# A Minibinder Against a Streptococcal Helix-Turn-Helix Protein

The starting design is an 81-residue helical minibinder that rests its first and third helices against a helix-turn-helix protein from Streptococcus.

Target sequence: MNLDKKVANRIFKLRQELNLTQEKLAEYSDIDVSSIAKIERGERANIKINTLEKILNGLQISATKFFDFENVTTKELIMERLNNKLKNEPDEKSLEYLQLFEQIIDISKK

Starting binder sequence: GPALTEIEPLLIFLEAIDFDQAGGDAPAFRRLAERLARRFAGSPRKRRELRAILKLIARSPRRDEPEKSREEEREVDRVFA

Predicted complex (target, then binder):
Amino acid sequence: MNLDKKVANRIFKLRQELNLTQEKLAEYSDIDVSSIAKIERGERANIKINTLEKILNGLQISATKFFDFENVTTKELIMERLNNKLKNEPDEKSLEYLQLFEQIIDISKK
Amino acid sequence: GPALTEIEPLLIFLEAIDFDQAGGDAPAFRRLAERLARRFAGSPRKRRELRAILKLIARSPRRDEPEKSREEEREVDRVFA
């Protein structure tokens, strides 16, 4: 699979894993929803770097993680986002958030 | 209808951290609850689970003000009425 197809598939997968519509990703990226749709379908060869940068900003992912096509699972993406939110918090506050998360998981397990 | 997936509670949790770090008040909590309902409560079961999660967030000890917690619980009730 060539690079433009890998990029298209990666954008689609990450958007789906983040539970975003194409409309919401386009909004967050400041680009047309039709452009998101065409890119994801592989109908846009030669995606400009500026366009890709906007999409990465809308996905809130670093370029390093985006291009790591073989290693990023949904859990790894979420753990990176969680780490970024907690890295400047005192340990006590981070523990409070993680205890809340445990309780949330218990609800979801029925 | 389907329950929340394994990933959706994680995404909701990330939103809750953002809200808490921003220091939001009860009107802001209602807006959070409305946004999450539009995004995640596409079935009756998902709606019930999201309501329970938002009640838990409103009761969180990190909030430290009982009246604020009660106001946020009332906002959840309004959103899911």

Binder helix 1 lays Leu10, Phe13, Leu14 and Ile17 along a largely hydrophobic surface that includes target Ile78, Leu82, Tyr97 and Phe101. Binder Asp18 and Asp20 form salt bridges with target Lys85 and Lys93, while helix 3 covers target Ile104 and Ile107. Nothing here is measured: structures and outcomes alike are computed predictions. Each mutant is built on, and compared with, the best design so far, called the incumbent.

## The face of helix 1

The mutant p.Leu14Phe ranks far lower than the starting design. Leu14 fits among target Arg81, Leu82 and Lys85, and with phenylalanine no reliable binding mode emerges. The rigid ring may be too bulky for this site.

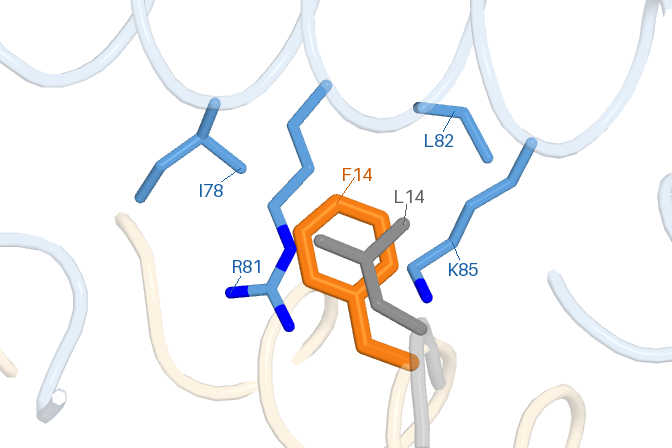
The p.Leu14Phe site, with the old side chain gray, the new one orange, and target Ile78, Arg81, Leu82 and Lys85 blue. These views use one predicted model apiece and draw its polar contacts as dashes; the description keeps to bonds found in a majority of the models.

With p.Ile17Lys, the design is a much poorer predicted binder. Ile17 lies against target Lys85 and Tyr97, whereas the mutant cannot be placed with confidence. A positive charge beside Lys85 is plausibly repelled.

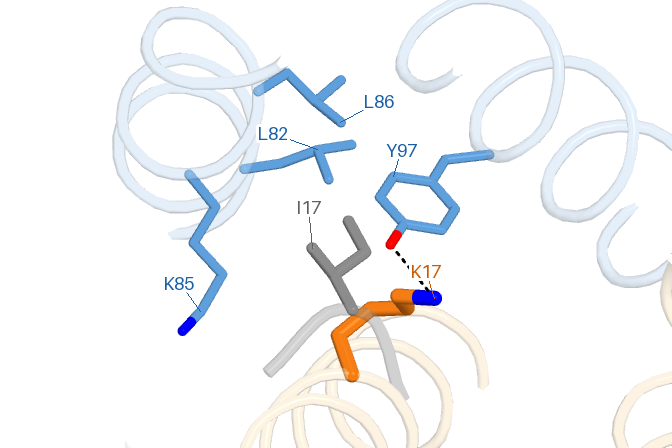
The mutation p.Ile17Lys beside target Lys85 and Tyr97.

At the same position, p.Ile17Tyr ranks lower. Tyrosine keeps the old contacts, reaches target Leu86, and hydrogen-bonds to Glu89 and the Lys85 backbone. However, binder Asp20 loses its Lys93 salt bridge and Tyr97 packing, and binder Leu14 leaves Arg81. Accommodating the ring seems to cost more than its new bonds repay.

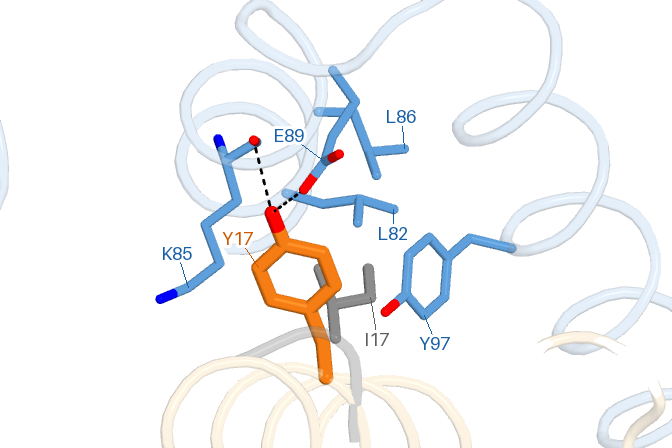
The mutation p.Ile17Tyr among target Lys85, Leu86, Glu89 and Tyr97.

The mutation p.Leu11Tyr leaves the rank about the same. Tyrosine preserves leucine's packing against target Leu18 and Ile78 and adds a hydrogen bond to the target Glu17 backbone, which may merely replace a bond to water.

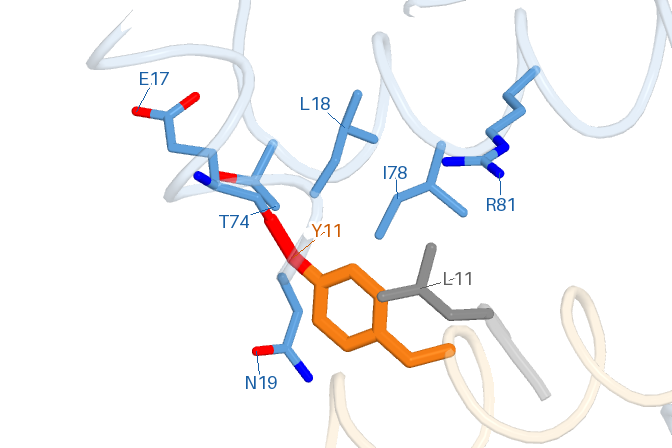
The p.Leu11Tyr site with target Glu17, Leu18 and Ile78.

## Helix 3 and the periphery

The mutant p.Ile53Pro is far inferior by the score. Ile53 covers target Ile104 and Ile107, and proline leaves the complex uncertain. Lacking an amide hydrogen, it probably disturbs helix 3 as well as shrinking the hydrophobic contact.

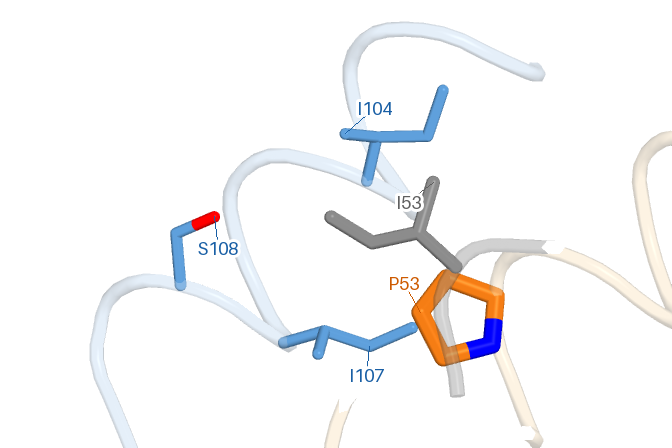
The p.Ile53Pro mutant overlaid on the earlier pose, near target Ile104 and Ile107.

In helix 2, p.Arg39Met is expected to hurt greatly. Arg39 only grazes target Asn19, yet the mutant has no dependable placement. The contacts do not explain this result.

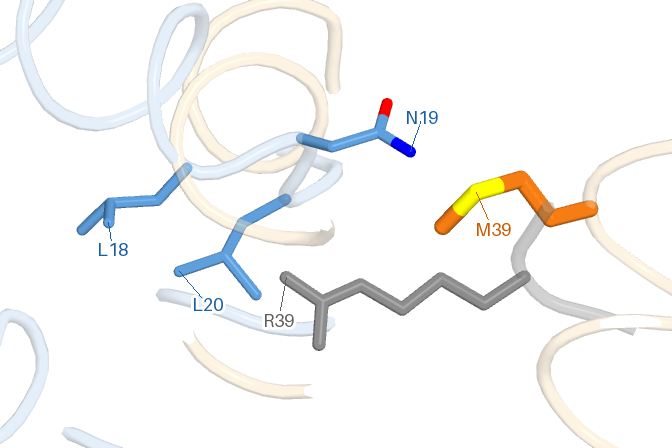
The p.Arg39Met mutant overlaid on the earlier pose, near target Asn19.

The double mutant p.Asp20Leu + p.Arg39Trp ranks lower. Binder Leu20 still touches target Tyr97 but cannot reproduce aspartate's hydrogen bond to it or the Lys93 salt bridge. Trp39 meets target Ile104 and the binder shifts, with Phe13 trading target Leu82 and Tyr97 for Ile105. Either mutation could be responsible.

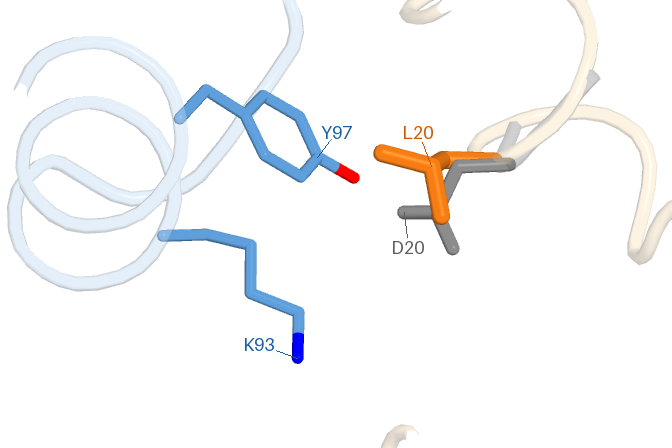
The p.Asp20Leu site with target Lys93 and Tyr97.

The pair p.Glu8Val + p.Arg62Leu is roughly level with the incumbent. Neither original residue holds a steady target contact, and nor does Val8. Leu62, in a binder loop, settles against target Lys93 and Tyr97 without evident net benefit.

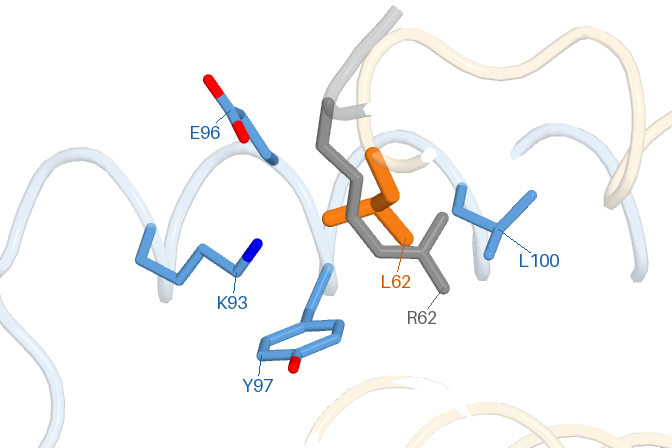
The mutation p.Arg62Leu beside target Lys93 and Tyr97.

## The central patch and its charged border

Combining p.Phe13Ser + p.Arg39Val gives a far poorer predicted binder. Phe13 spans target Leu82, Tyr97, Leu100, Phe101 and Ile104, and the mutant finds no convincing position. Losing the ring is a tempting explanation, but replacing Arg39 alone with methionine is also very damaging, so the blame cannot be assigned.

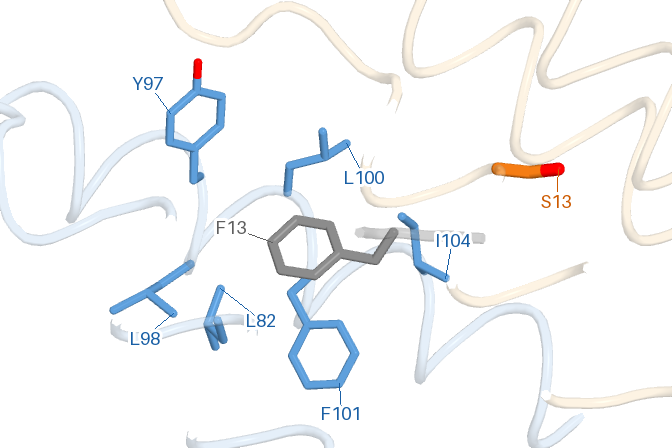
The p.Phe13Ser site overlaid on the earlier pose, among target Leu82, Tyr97, Phe101 and Ile104.

The mutant p.Leu14Trp + p.Ile53Leu ranks far lower. Its placement is unreliable, leaving the former contacts around target Leu82 and Ile104 in doubt. Crowding at position 14 would agree with the phenylalanine result, although Leu53 may contribute.

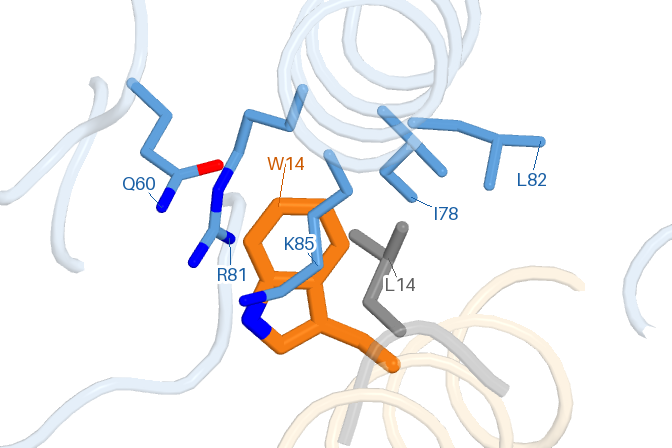
The mutation p.Leu14Trp among target Ile78, Arg81, Leu82 and Lys85.

By the score, p.Asp18Gly is greatly inferior. It removes the carboxylate that pairs with target Lys85, and no trustworthy complex results. Both the missing charge and glycine's tendency to loosen helices may matter.

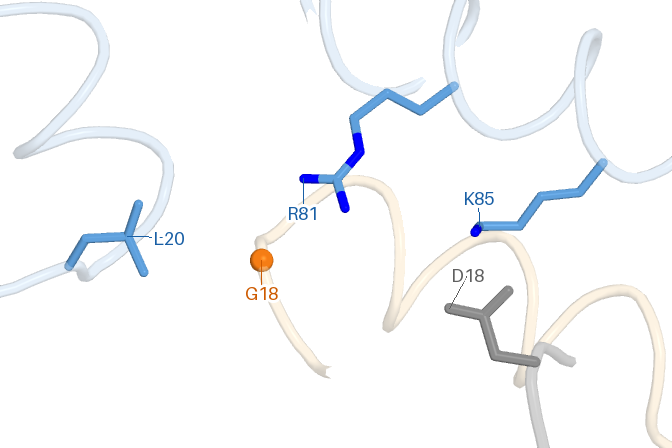
The p.Asp18Gly mutant overlaid on the earlier pose, near target Arg81 and Lys85.

With p.Ile17Leu, the rank is essentially unchanged. Leucine retains target Lys85 and Tyr97 and adds Leu86. Taken with the lysine and tyrosine mutants, this suggests that position 17 prefers a medium-sized aliphatic side chain.

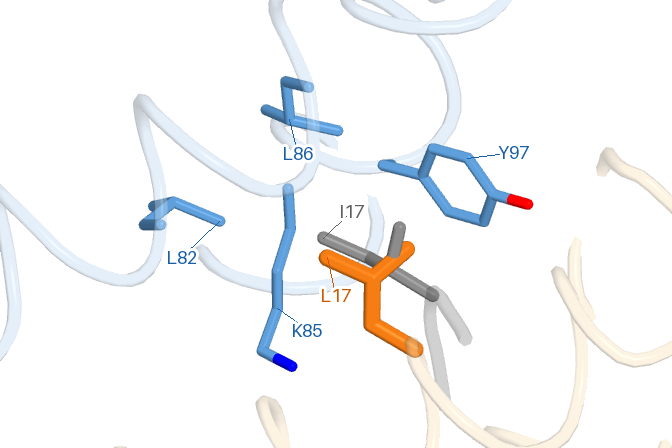
The p.Ile17Leu site with target Lys85, Leu86 and Tyr97.

## The target's C-terminal end

In helix 3, p.Ala52Asp is expected to hurt severely. Ala52 rests on target Ile107, and the mutant's position is unresolved. Aspartate is a poor helix former and holds its charge close to the backbone, perhaps too near this nonpolar contact.

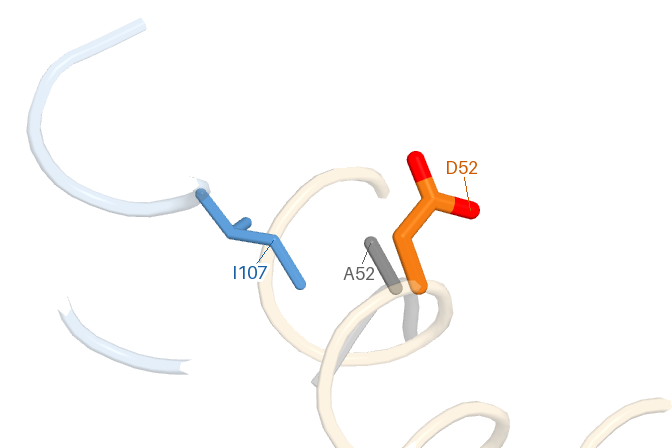
The p.Ala52Asp mutant overlaid on the earlier pose, near target Ile107.

The mutant p.Glu49Gln ranks higher and replaces the starting design as the incumbent. Glu49 only brushes target Ile107 and Ser108, whereas glutamine hydrogen-bonds to the backbone of both and lies against Ser108. Binder Pro9 also gains contact with target Ile105. The likely advantage is that an amide can donate hydrogen bonds to the free carbonyls at a helix end, which a carboxylate cannot.

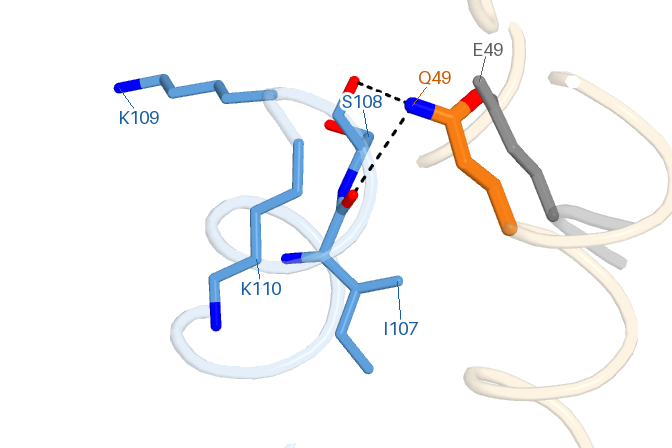
The mutation p.Glu49Gln beside target Ile107 and Ser108.

On this background, p.Ala3Gly + p.Ala52Arg ranks about equally and is not retained. Gly3 gives up alanine's faint touch on target Ser108, while Arg52 maintains the Ile107 contact. Position 52 therefore need not be small, perhaps because a long side chain can pack with its stem and hold its charge clear.

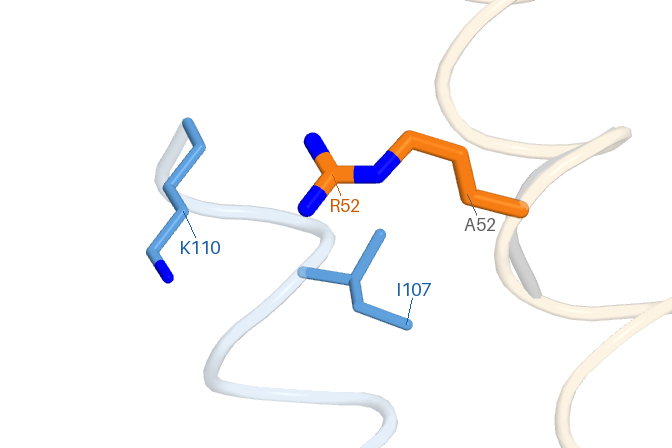
The p.Ala52Arg site near target Ile107 and Lys110, with the old binder overlaid on the new pose.

## Helices 1 and 3 across the hydrophobic surface

The mutant p.Phe13Thr is a better predicted binder and becomes the incumbent, keeping Gln49. Where phenylalanine touches target Leu82, Tyr97, Phe101 and Ile104, threonine keeps only Phe101. Binder Leu10 gains target Met79, and Pro9 loses its packing on Ser108. The reduced contact does not itself explain the gain, though a smaller residue might let helix 1 seat more comfortably.

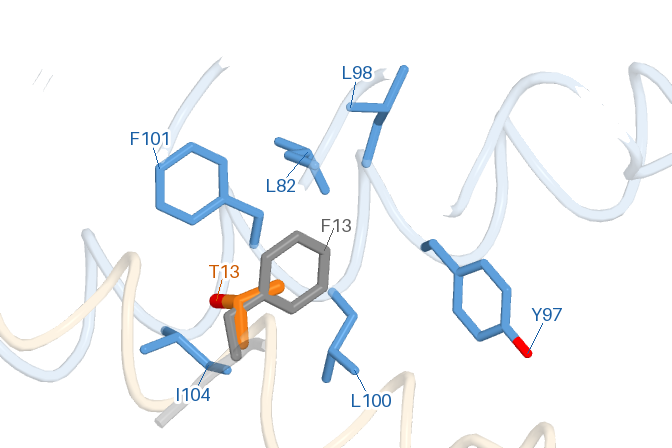
The mutation p.Phe13Thr among target Leu82, Tyr97, Phe101 and Ile104.

Adding p.Pro9Ala + p.Ala52Glu gives a design superior by the score, and both mutations are carried forward. Ala9, like the proline before it, only skims the target near Ile104 and Ser108, but it may regularize helix 1. Glu52 keeps the Ile107 contact and forms a salt bridge with target Lys110, which the shorter aspartate might struggle to reach. Elsewhere, binder Ile7 and Gln21 gain packing on target Ile78 and Tyr97, respectively, while binder Leu56 leaves Ile107. Neither mutation can be credited alone.

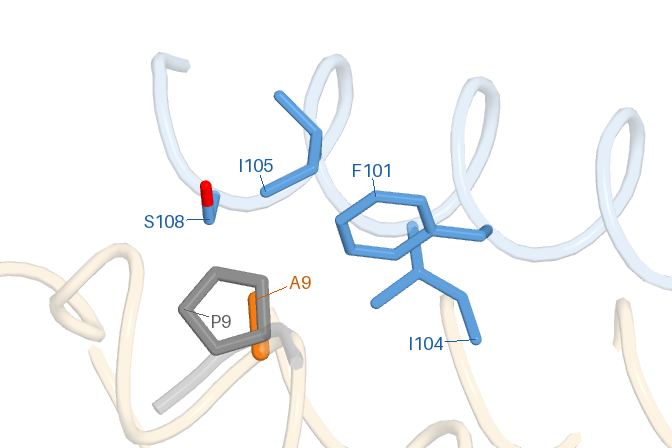
The p.Pro9Ala site with target Ile104, Ile105 and Ser108.

The combination p.Leu14Asp + p.Lys68Leu ranks lower, so the incumbent stands. Asp14 exchanges leucine's packing on target Ile78, Arg81, Leu82 and Lys85 for salt bridges to Arg81 and Lys85 and a backbone hydrogen bond to Lys85. Binder Ile7 also loses Ile78. Position 68, in helix 4, has no steady target contact before or after, so lost hydrophobic burial is the likelier cause, though it is not isolated.

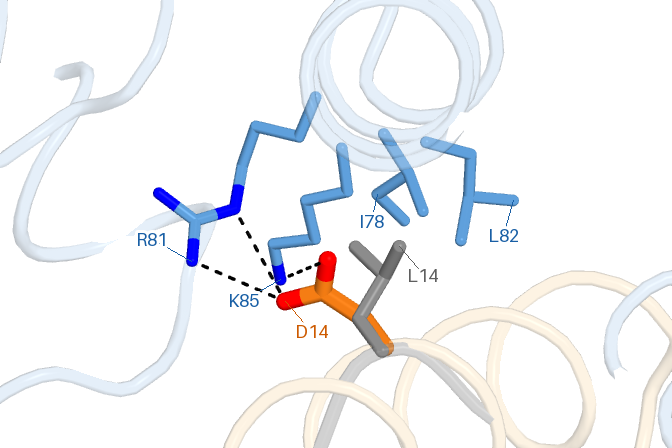
The p.Leu14Asp site near target Arg81 and Lys85, with the old binder overlaid on the new pose.

## The interface as a whole

The best design carries p.Pro9Ala + p.Phe13Thr + p.Glu49Gln + p.Ala52Glu. It ranks far higher than the start, and its interface is predicted with confidence.

Final binder sequence: GPALTEIEALLITLEAIDFDQAGGDAPAFRRLAERLARRFAGSPRKRRQLREILKLIARSPRRDEPEKSREEEREVDRVFA

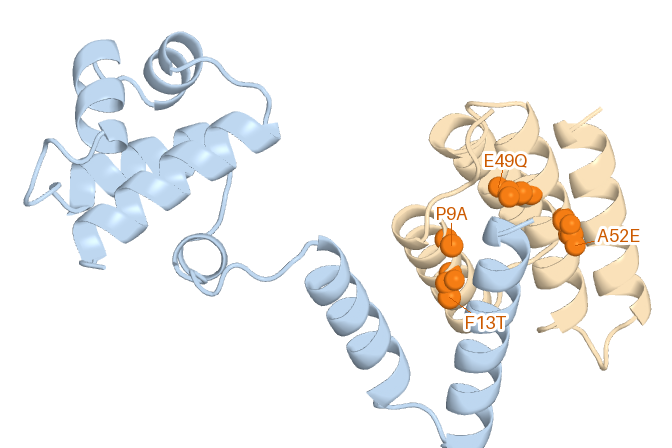
The whole final complex, with the target pale blue, the binder pale orange and the mutated side chains as orange spheres.

The predictions favor an aliphatic core. Binder Ile7, Leu10, Leu11 and Leu14 gather around target Ile78, isoleucine or leucine at position 17 meets Lys85 and Tyr97, and Ile53 and Leu56 cover the target helix from Leu100 to Ile107. At binder position 13, facing Phe101, threonine is preferred to phenylalanine, at least alongside Gln49.

Polar partners flank this core. At one end, binder Asp18, Asp20 and Gln21 engage target Lys85, Lys93 and Glu89. At the other, the predictions favor a hydrogen-bond donor at position 49 for the target's terminal backbone, and accommodate a glutamate at 52 that reaches Lys110.

They disfavor aromatic residues or aspartate at binder position 14, lysine or tyrosine at 17, glycine at 18, aspartate at 52 and proline at 53. Asp20 and Arg39 are also best kept, since every mutant replacing either ranks lower, although the role of Arg39 remains unexplained.